The target was a type II toxin-antitoxin system HicA family toxin.

Target sequence: MKIPRNIIGSQLATLLEVYGYKVTRQIGSHIRLTTQKNGDHHITIPLHKAIHIGTLNNILKAISDHLEIDKETLVDELFSAR

Starting antibody Fv, numbered sequentially along each chain: VH: QVQLVQSGAEVKKPGSSVKVSCKASGGTSSFNLISWVRQAPGQGLEWMGSIMFRRGTPNYAQKFQGRVTITADESTSTAYMELSSLRSEDTAVYYCARIWYGGHGHWGQGTLVTVSS VL: DIQMTQSPSSVSASVGDRVTITCRASQGIYDFLNWYQQKPGKAPKLLIYAADNLASGVPSRFSGSGSGTDFTLTISSLQPEDFATYYCQQLGSGSTFGQGTKVEIK

Backbone model:
């Protein structure tokens, strides 16, 4: 299971809409995404540039913890094709 | 090389339904979100909705909520769009498209659906 | 729904001309905007994603700019293969396309 090395914030935000994440704020070069699925949760992602792989991993971990799904399952749903 | 191949053209009567398929084939696929977009003759593009392949949860344009059903069959790498209660204004070319990170976009060849009595 | 207004609806131009097409969103969409080119009888082709990123395989004469509500697609020197219809698409909330801009031979 591989996560992308060149995804930018708007592309990730589009994918995360299916988990109820919507952009609610921009502060500088970052946007705040908010979901109400499984309770309120906020994440902050870079907007204009490719998301560093370590940062992307941390974001995915936070989402998977909030939604109570396995991180590898989340990554598979977002980025893998079979 | 990735391709999206859609089912063939259909002629339908008003009040009926149509189900268009979109199969991903060739190469490796690198994203799981499929969008459906239609274009009536001489008109612009109109987004209908999208689905994440693995999750199976669709997102619909408000205009089509209640008439459109978007599904995916992961085992066959095929997405489907079903539009019910067809009217003559639903005559259009229906496209599937994949959102791709890294600057690539892929569109199916389009499926003409003609609704006439 | 977010409305997308493209202008002009058509432009008549010659090979070598600079062509500018604009889109205006009814509310802020950050940089969540794509540009597409469509030729008759064919599916649209992605040109620009996230307002200003050139898609793979697209010639460098195409460029995008803008953020928030006002966006521009520019063709710096029009080529014969660029006569087509161009669409913007917002992805800030669901999705919406602009009405399209037809670029035709003068």
């Amino acid at each position: 299971m591989k996560i992308p090395r060149n995804i930018i914030g708007s592309q990730l935000a589009t994918l995360l809409e299916v988990y109820g994440y919507k952009v609610t704020r921009q502060i500088g070069s970052h946007i705040r995404l908010t979901t109400q699925k499984n309770g309120d949760h906020h994440i902050t992602i870079p907007l204009h540039k490719a998301i560093h792989i370590g940062t992307l991993n941390n974001i995915l971990k936070a989402i998977s913890d909030h939604l109570e799904i396995d991180k590898e399952t989340l990554v598979d749903e977002l980025f893998s094709a079979r | 090389q990735v391709q999206l191949v859609q089912s063939g053209a259909e002629v339908k009567k008003p009040g009926s339904s149509v189900k268009v398929s979109c199969k991903a084939s060739g190469g490796t696929s690198s994203f799981n979100l499929i969008s459906w977009v239609r274009q009536a003759p001489g008109q612009g593009l109109e987004w209908m909705g999208s689905i994440m392949f693995r999750r199976g949860t669709p997102n619909y344009a408000q205009k089509f909520q209640g008439r459109v059903t978007i599904t995916a069959d992961e085992s066959t790498s095929t997405a489907y769009m079903e539009l019910s209660s067809l009217r003559s204004e639903d005559t259009a070319v229906y496209y599937c498209a994949r959102i791709w990170y890294g600057g690539h976009g892929h569109w199916g060849q389009g499926t003409l659906v003609t609704v006439s009595s | 729904d977010i409305q997308m207004t493209q202008s002009p609806s058509s432009v008549s131009a010659s090979v070598g001309d600079r062509v500018t097409i604009t889109c205006r969103a009814s509310q802020g969409i950050y940089d969540f905007l794509n540009w597409y080119q469509q030729k008759p009888g064919k599916a649209p082709k992605l040109l620009i994603y996230a307002a200003d990123n050139l898609a793979s395989g697209v010639p460098s004469r195409f460029s995008g700019s803008g953020s928030g509500t006002d966006f521009t697609l520019t063709i710096s020197s029009l080529q014969p293969e660029d006569f087509a219809t161009y669409y913007c698409q917002q992805l800030g909330s669901g999705s919406t396309f602009g009405q399209g801009t037809k670029v035709e031979i003068k």

All structures and binding outcomes described here were predicted by a model, not measured.

## Mutant 1

Heavy-chain Met52Lys + light-chain Asp31Ala replaced a methionine lying against target Leu15, Val18, Tyr19, Glu77 and Leu78, and an aspartate that touched target Leu47 and hydrogen-bonded to His48. The result was a large predicted loss against the starting design. No reliable complex emerged. Placing a charge in that mostly hydrophobic patch was probably costly, though the missing hydrogen bond may also have mattered.

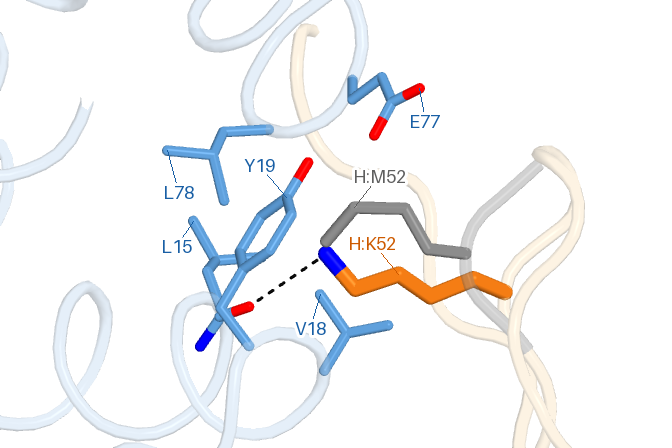
Heavy-chain Met52Lys (old side chain gray, new orange) beside target Leu15, Val18, Tyr19, Glu77 and Leu78 (blue). Only one of the repeated predictions is pictured each time, with dashes for its possible hydrogen bonds; the text follows the consensus of the predictions, so the two can differ.

## Mutant 2

Heavy-chain Phe31Trp + Asn32Asp altered CDR-H1, where the phenylalanine grazed target Phe79 and the asparagine hydrogen-bonded to the target backbone at Glu77 and Ser80. The pair was expected to hurt badly, and the binding pose became uncertain. Aspartate's side chain cannot donate a hydrogen bond as asparagine's can, and tryptophan may have been too bulky.

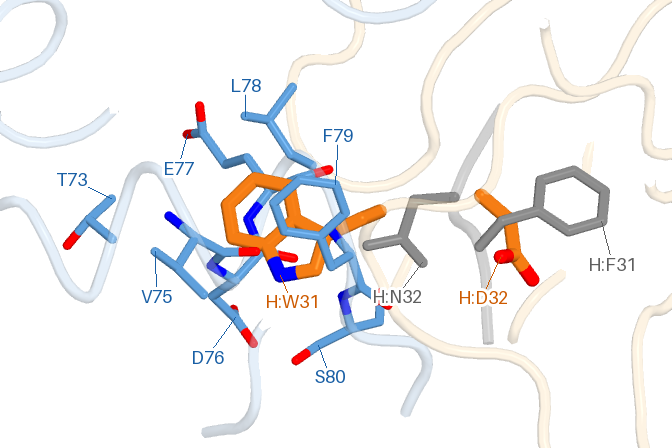
Heavy-chain Phe31Trp + Asn32Asp, overlaid on the earlier pose, near target Glu77, Phe79 and Ser80.

## Mutant 3

In heavy-chain Ser30Ile + Gly103Ala + light-chain Phe32Glu, the serine had brushed target Phe79 and the glycine target Gln11, while the phenylalanine had covered target Ser10, Ala13, Val23, Ile31 and Leu47. The combination was predicted to be very damaging. It gave no dependable pose, plausibly because a carboxylate replaced a ring on a largely nonpolar surface.

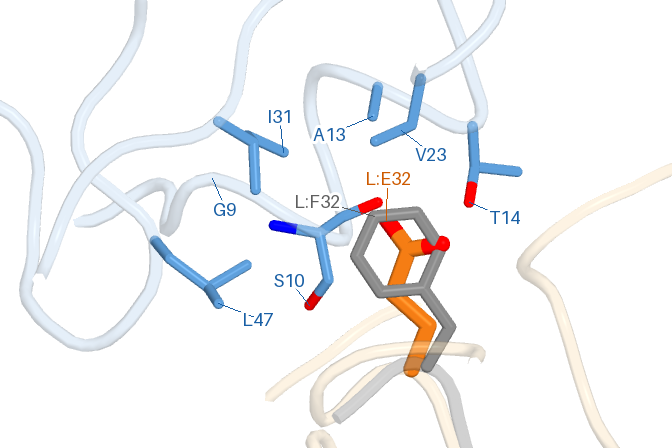
Light-chain Phe32Glu, overlaid on the earlier pose, near target Ser10, Ala13, Val23, Ile31 and Leu47.

## Mutant 4

Heavy-chain Leu33Ala + Gly102Ala + light-chain Gly94Leu changed residues with only glancing contacts: the leucine with target Thr14, Leu15 and Val18, and the glycines with target Gln11 and Glu17, respectively. A large predicted loss followed, and the antibody could not be placed reliably. Such faint contacts did not explain it, although the CDR3 loops may have needed glycine's flexibility.

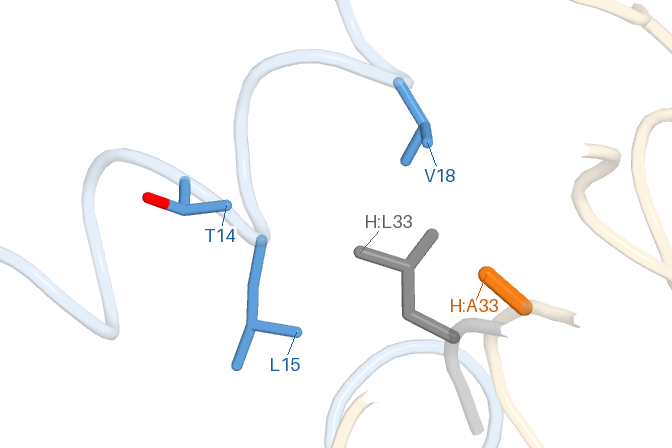
Heavy-chain Leu33Ala beside target Thr14, Leu15 and Val18.

## Mutant 5

Heavy-chain Thr57Leu + Pro58Thr + Tyr101Glu replaced a threonine grazing target Val18, a proline with no persistent contact, and a CDR-H3 tyrosine resting on target Pro4, Ile7, Gln11 and Phe79. This was expected to help greatly, and it replaced the starting design as the running best.

Heavy-chain Leu57 now sat against target Val18 and Tyr19, heavy-chain Thr58 brushed that valine, and heavy-chain Glu101 had no steady partner. Heavy-chain Leu33 also closed onto target Val18, while heavy-chain Met52 left target Glu77. Heavy-chain Arg55 shifted from target Tyr19 to Ile69, away from the like charge of target Lys37. Better hydrophobic coverage and less repulsion were plausible causes, but no change was isolated.

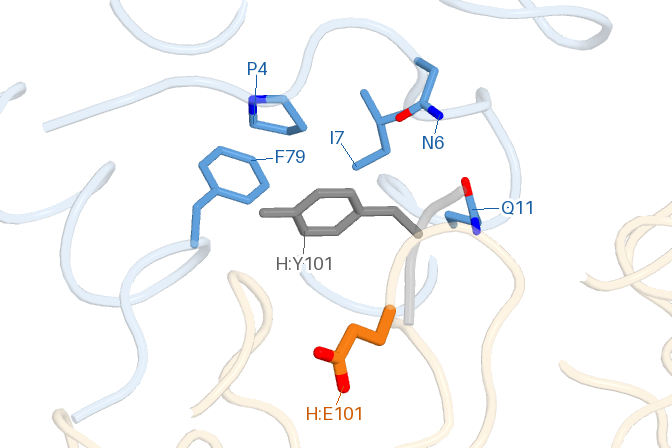
Heavy-chain Tyr101Glu with target Pro4, Ile7, Gln11 and Phe79.

## Mutant 6

Heavy-chain Arg55Gln + light-chain Tyr49Gly + Asp52Glu removed an arginine that touched target Ile69 and formed a salt bridge with Glu77, a framework tyrosine against target Ile8 and Gln11, and an aspartate skimming target His48. Against the new running best, the predicted loss was large. The glutamine hydrogen-bonded to target Tyr19 and still met Glu77, but neither light-chain replacement held a contact. The new bond probably could not repay the lost salt bridge and aromatic packing.

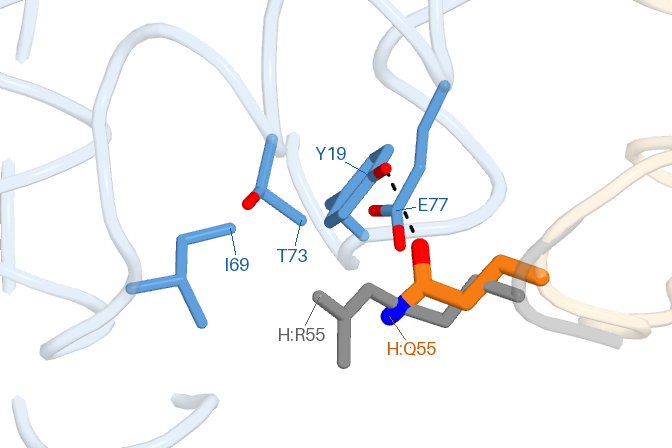
Heavy-chain Arg55Gln among target Tyr19, Ile69, Thr73 and Glu77.

## Mutant 7

Next came heavy-chain Phe31Tyr + light-chain Asp31Ser + Ser93Pro. The phenylalanine by now lay against target Ile7, Leu15 and Phe79, the aspartate engaged target Leu47 and His48, and the serine grazed target Glu17. The set was predicted to be highly damaging. The tyrosine lost steady contact, perhaps because its hydroxyl suited the nonpolar site poorly. Light-chain Ser31 kept the hydrogen bond to target His48 but lost Leu47, while the proline still grazed target Glu17.

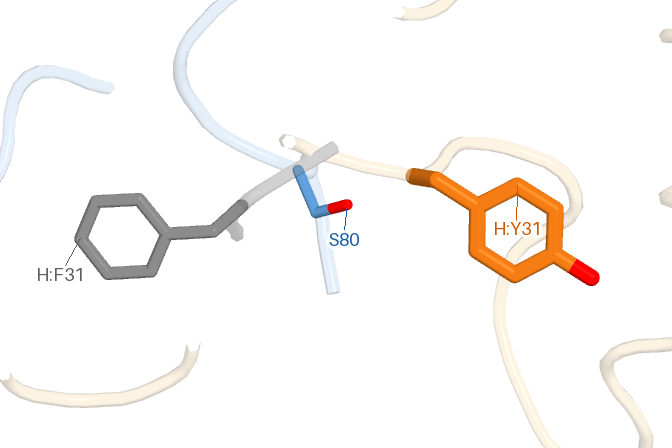
Heavy-chain Phe31Tyr near target Ser80, with the old binder overlaid on the new pose.

## Mutant 8

Heavy-chain Ser30Asn + light-chain Gly92Leu changed a serine skimming target Leu78, Phe79 and Ser80 and a CDR-L3 glycine with no lasting contact. Predicted to be advantageous, the pair joined the running best. The asparagine settled against target Ala81 and the leucine against target Val23, although light-chain Phe32 lost target Leu47. Extra packing from two previously underused positions likely explained the gain.

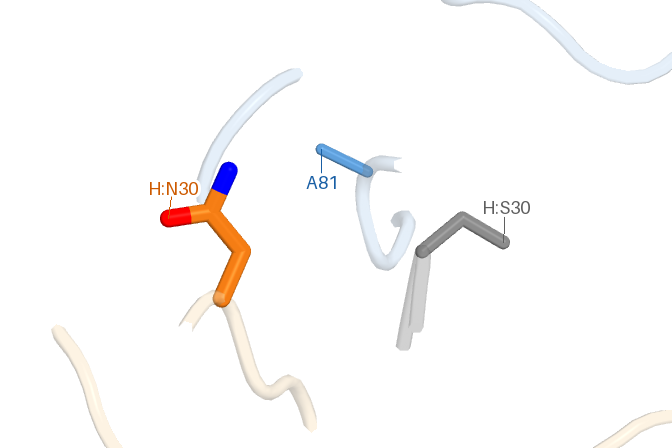
Heavy-chain Ser30Asn beside target Ala81, with the old binder overlaid on the new pose.

## Mutant 9

Heavy-chain Met52Lys + light-chain Leu92Phe exchanged the methionine on target Val18 and Tyr19 and the leucine on target Val23. This was expected to hurt severely, and no trustworthy pose was found. Both mutants carrying this lysine behaved alike, suggesting that its charge did not suit the patch, though it was never tested alone.

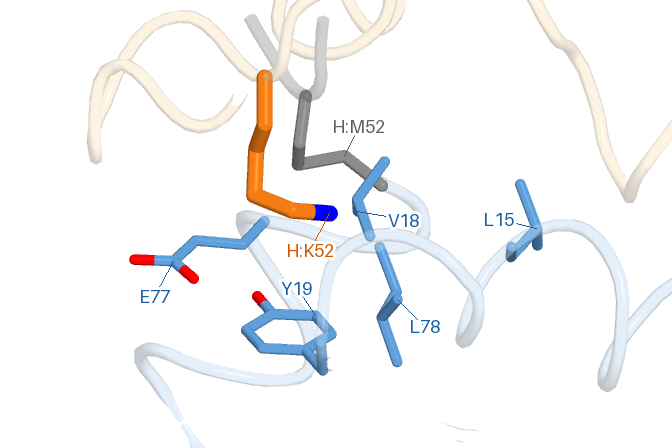
Heavy-chain Met52Lys with target Leu15, Val18, Tyr19, Glu77 and Leu78.

## Mutant 10

Heavy-chain Asn30Ser + Arg55Tyr + Leu57Thr replaced the asparagine on target Ala81, the arginine on target Ile69 and Glu77, and the leucine on target Val18 and Tyr19. A large loss was predicted. The serine only brushed target Ser80, the tyrosine met target Tyr19 and Glu77 without a salt bridge, and the threonine kept only target Val18. Reduced packing and the missing charge pair could both have contributed.

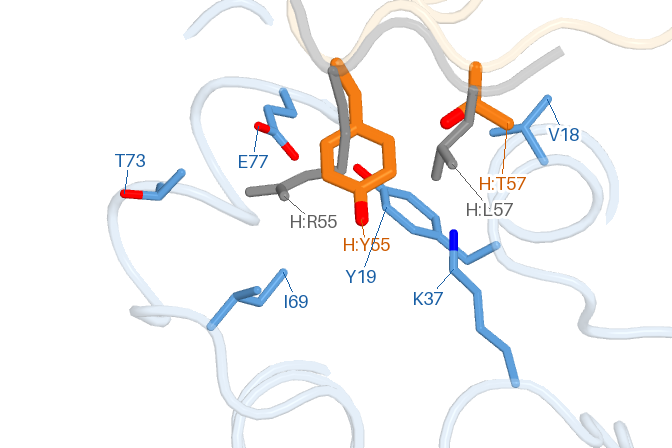
Heavy-chain Arg55Tyr + Leu57Thr near target Val18, Tyr19, Ile69 and Glu77.

## Mutant 11

Before heavy-chain Met52Phe + Glu101Trp + light-chain Leu92Gln, the methionine touched target Val18 and Tyr19, the glutamate shared a backbone hydrogen bond with target Gln11, and the leucine covered target Val23. The changes were predicted to be strongly damaging.

The tryptophan spread across target Pro4, Ile7, Gln11, Leu15 and Phe79, but the phenylalanine moved to target Leu15 and the glutamine merely skimmed target Glu17 and Val23. Heavy-chain Leu33, Arg55 and Leu57 lost target Val18, Ile69 and Tyr19, respectively. The new aromatic contacts apparently could not offset this loosening.

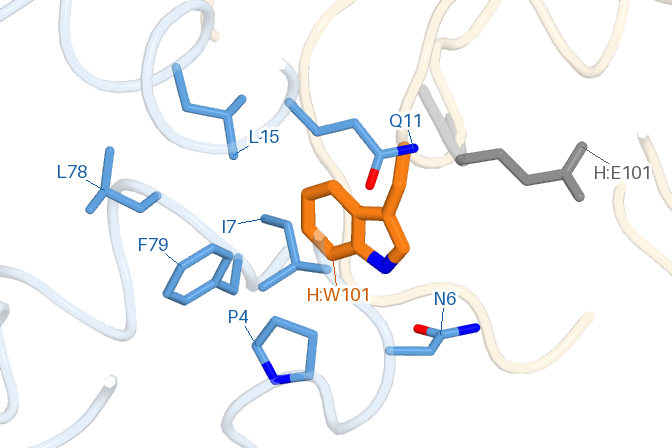
Heavy-chain Glu101Trp among target Pro4, Ile7, Gln11, Leu15 and Phe79.

## Mutant 12

Heavy-chain Leu33His + Asn59Arg + light-chain Phe32Leu altered a leucine on target Val18, an asparagine grazing target Glu17 and Val18, and the ring over target Ser10, Ala13, Val23 and Ile31. The outcome was a large predicted loss, with no well-defined complex. A polar histidine on a nonpolar patch or the loss of the broad ring may have been responsible, and the arginine could not be ruled out.

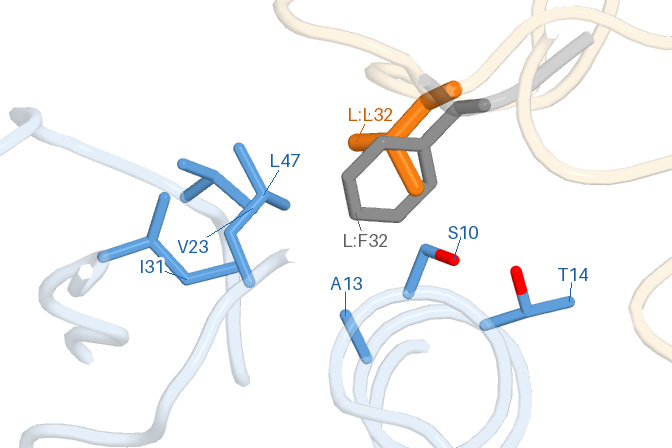
Light-chain Phe32Leu beside target Ser10, Ala13, Val23 and Ile31.

## Mutant 13

Heavy-chain Thr58Leu + light-chain Leu92Ser replaced a threonine brushing target Val18 and the leucine on target Val23. The pair was expected to hurt, though not drastically. Heavy-chain Leu58 kept the same faint contact, whereas the serine left target Val23 and only grazed Glu17. Lost hydrophobic packing in the light chain was therefore the likelier cause.

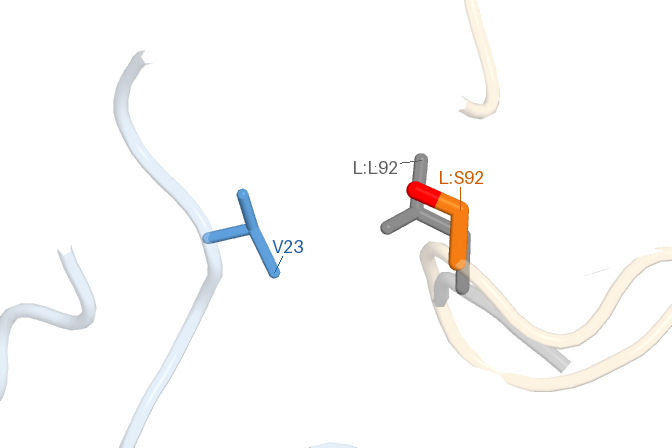
Light-chain Leu92Ser beside target Val23.

## Mutant 14

In heavy-chain Leu33Pro + light-chain Ala50Ser + Leu91Ile, the leucines had rested on target Val18 and Thr14, respectively, and the alanine had skimmed target Ile8, Ser10 and His48. The predicted loss was severe. The serine gained a hydrogen bond to target Ser10, but the proline lost contact and the isoleucine scarcely reached target Thr14. Heavy-chain Met52 and Arg55 also lost packing, suggesting that proline may have disturbed the neighboring CDR-H2.

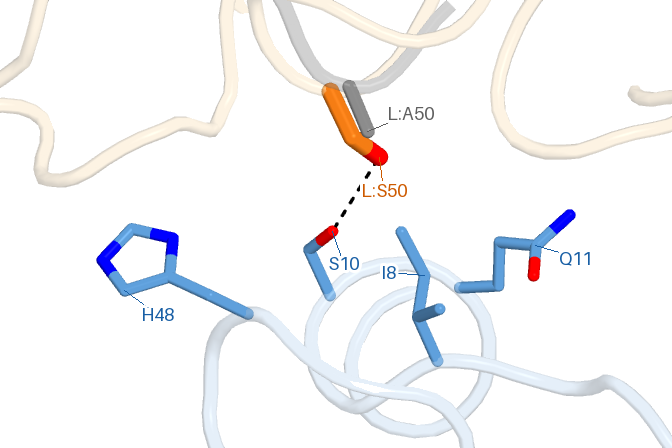
Light-chain Ala50Ser with target Ile8, Ser10, Gln11 and His48.

## Mutant 15

Heavy-chain Leu33Phe + Leu57Met + Gly102Tyr changed two leucines on target Val18, the second also touching Tyr19, and a glycine brushing target Gln11. It was predicted to be very damaging. The phenylalanine reached target Leu15 and Val18, the tyrosine met target Pro4, and heavy-chain Trp100 gained target Ile7 and Leu15. However, the methionine missed target Tyr19, and heavy-chain Arg55 moved there from target Ile69. Preserving the CDR-H2 arrangement seemed to matter more than adding contacts elsewhere.

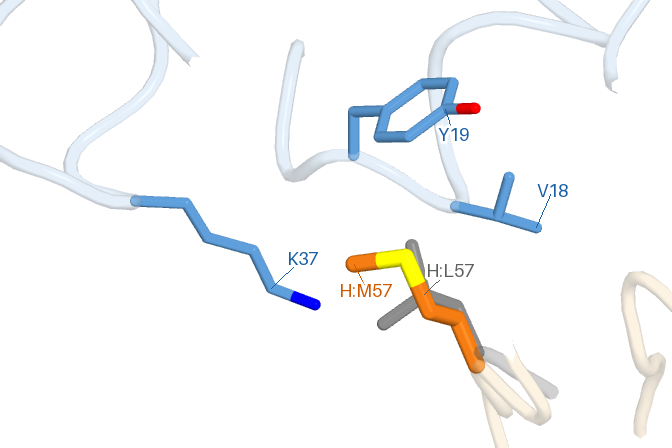
Heavy-chain Leu57Met near target Val18, Tyr19 and Lys37.

## What the predictions favored

Mutant 8 was the best overall, a large predicted gain over the start. It carried heavy-chain Ser30Asn + Thr57Leu + Pro58Thr + Tyr101Glu + light-chain Gly92Leu.

Final design: VH: QVQLVQSGAEVKKPGSSVKVSCKASGGTSNFNLISWVRQAPGQGLEWMGSIMFRRGLTNYAQKFQGRVTITADESTSTAYMELSSLRSEDTAVYYCARIWEGGHGHWGQGTLVTVSS VL: DIQMTQSPSSVSASVGDRVTITCRASQGIYDFLNWYQQKPGKAPKLLIYAADNLASGVPSRFSGSGSGTDFTLTISSLQPEDFATYYCQQLLSGSTFGQGTKVEIK

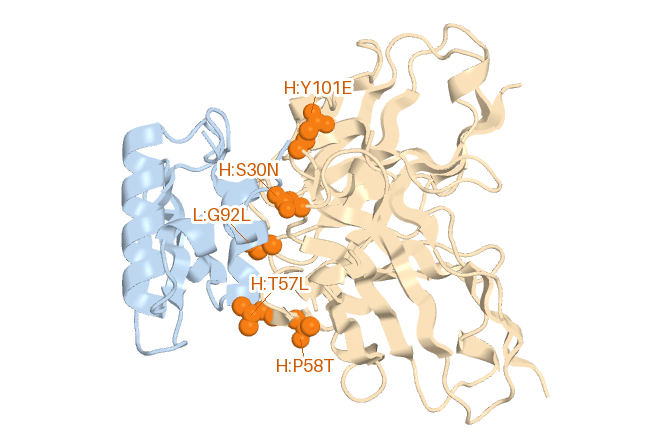
The final complex, with the target pale blue, the binder pale orange and side chains differing from the start as orange spheres.

Because changes always came in groups, preferences at single positions remained inferences. The predictions favored medium-sized hydrophobic side chains over target Val18 and Tyr19, supplied by heavy-chain Leu33, Met52 and Leu57. Nearby, they favored a positive heavy-chain Arg55 paired with target Glu77, and amides at heavy-chain Asn32 and Asn30, which met the target's Leu78 backbone and Ala81, respectively.

Around target Val23 and Ile31, they favored aromatic light-chain Tyr30 and Phe32 alongside aliphatic Leu92. Light-chain Asp31 added hydrogen bonds to target Ser10 and His48, while light-chain Tyr49 and Leu91 covered target Gln11 and Thr14.

The predictions argued against putting charged or polar side chains into either hydrophobic cluster, giving up the salt bridge, or adding bulky aromatics to CDR-H3 at the expense of packing on target Val18 and Tyr19.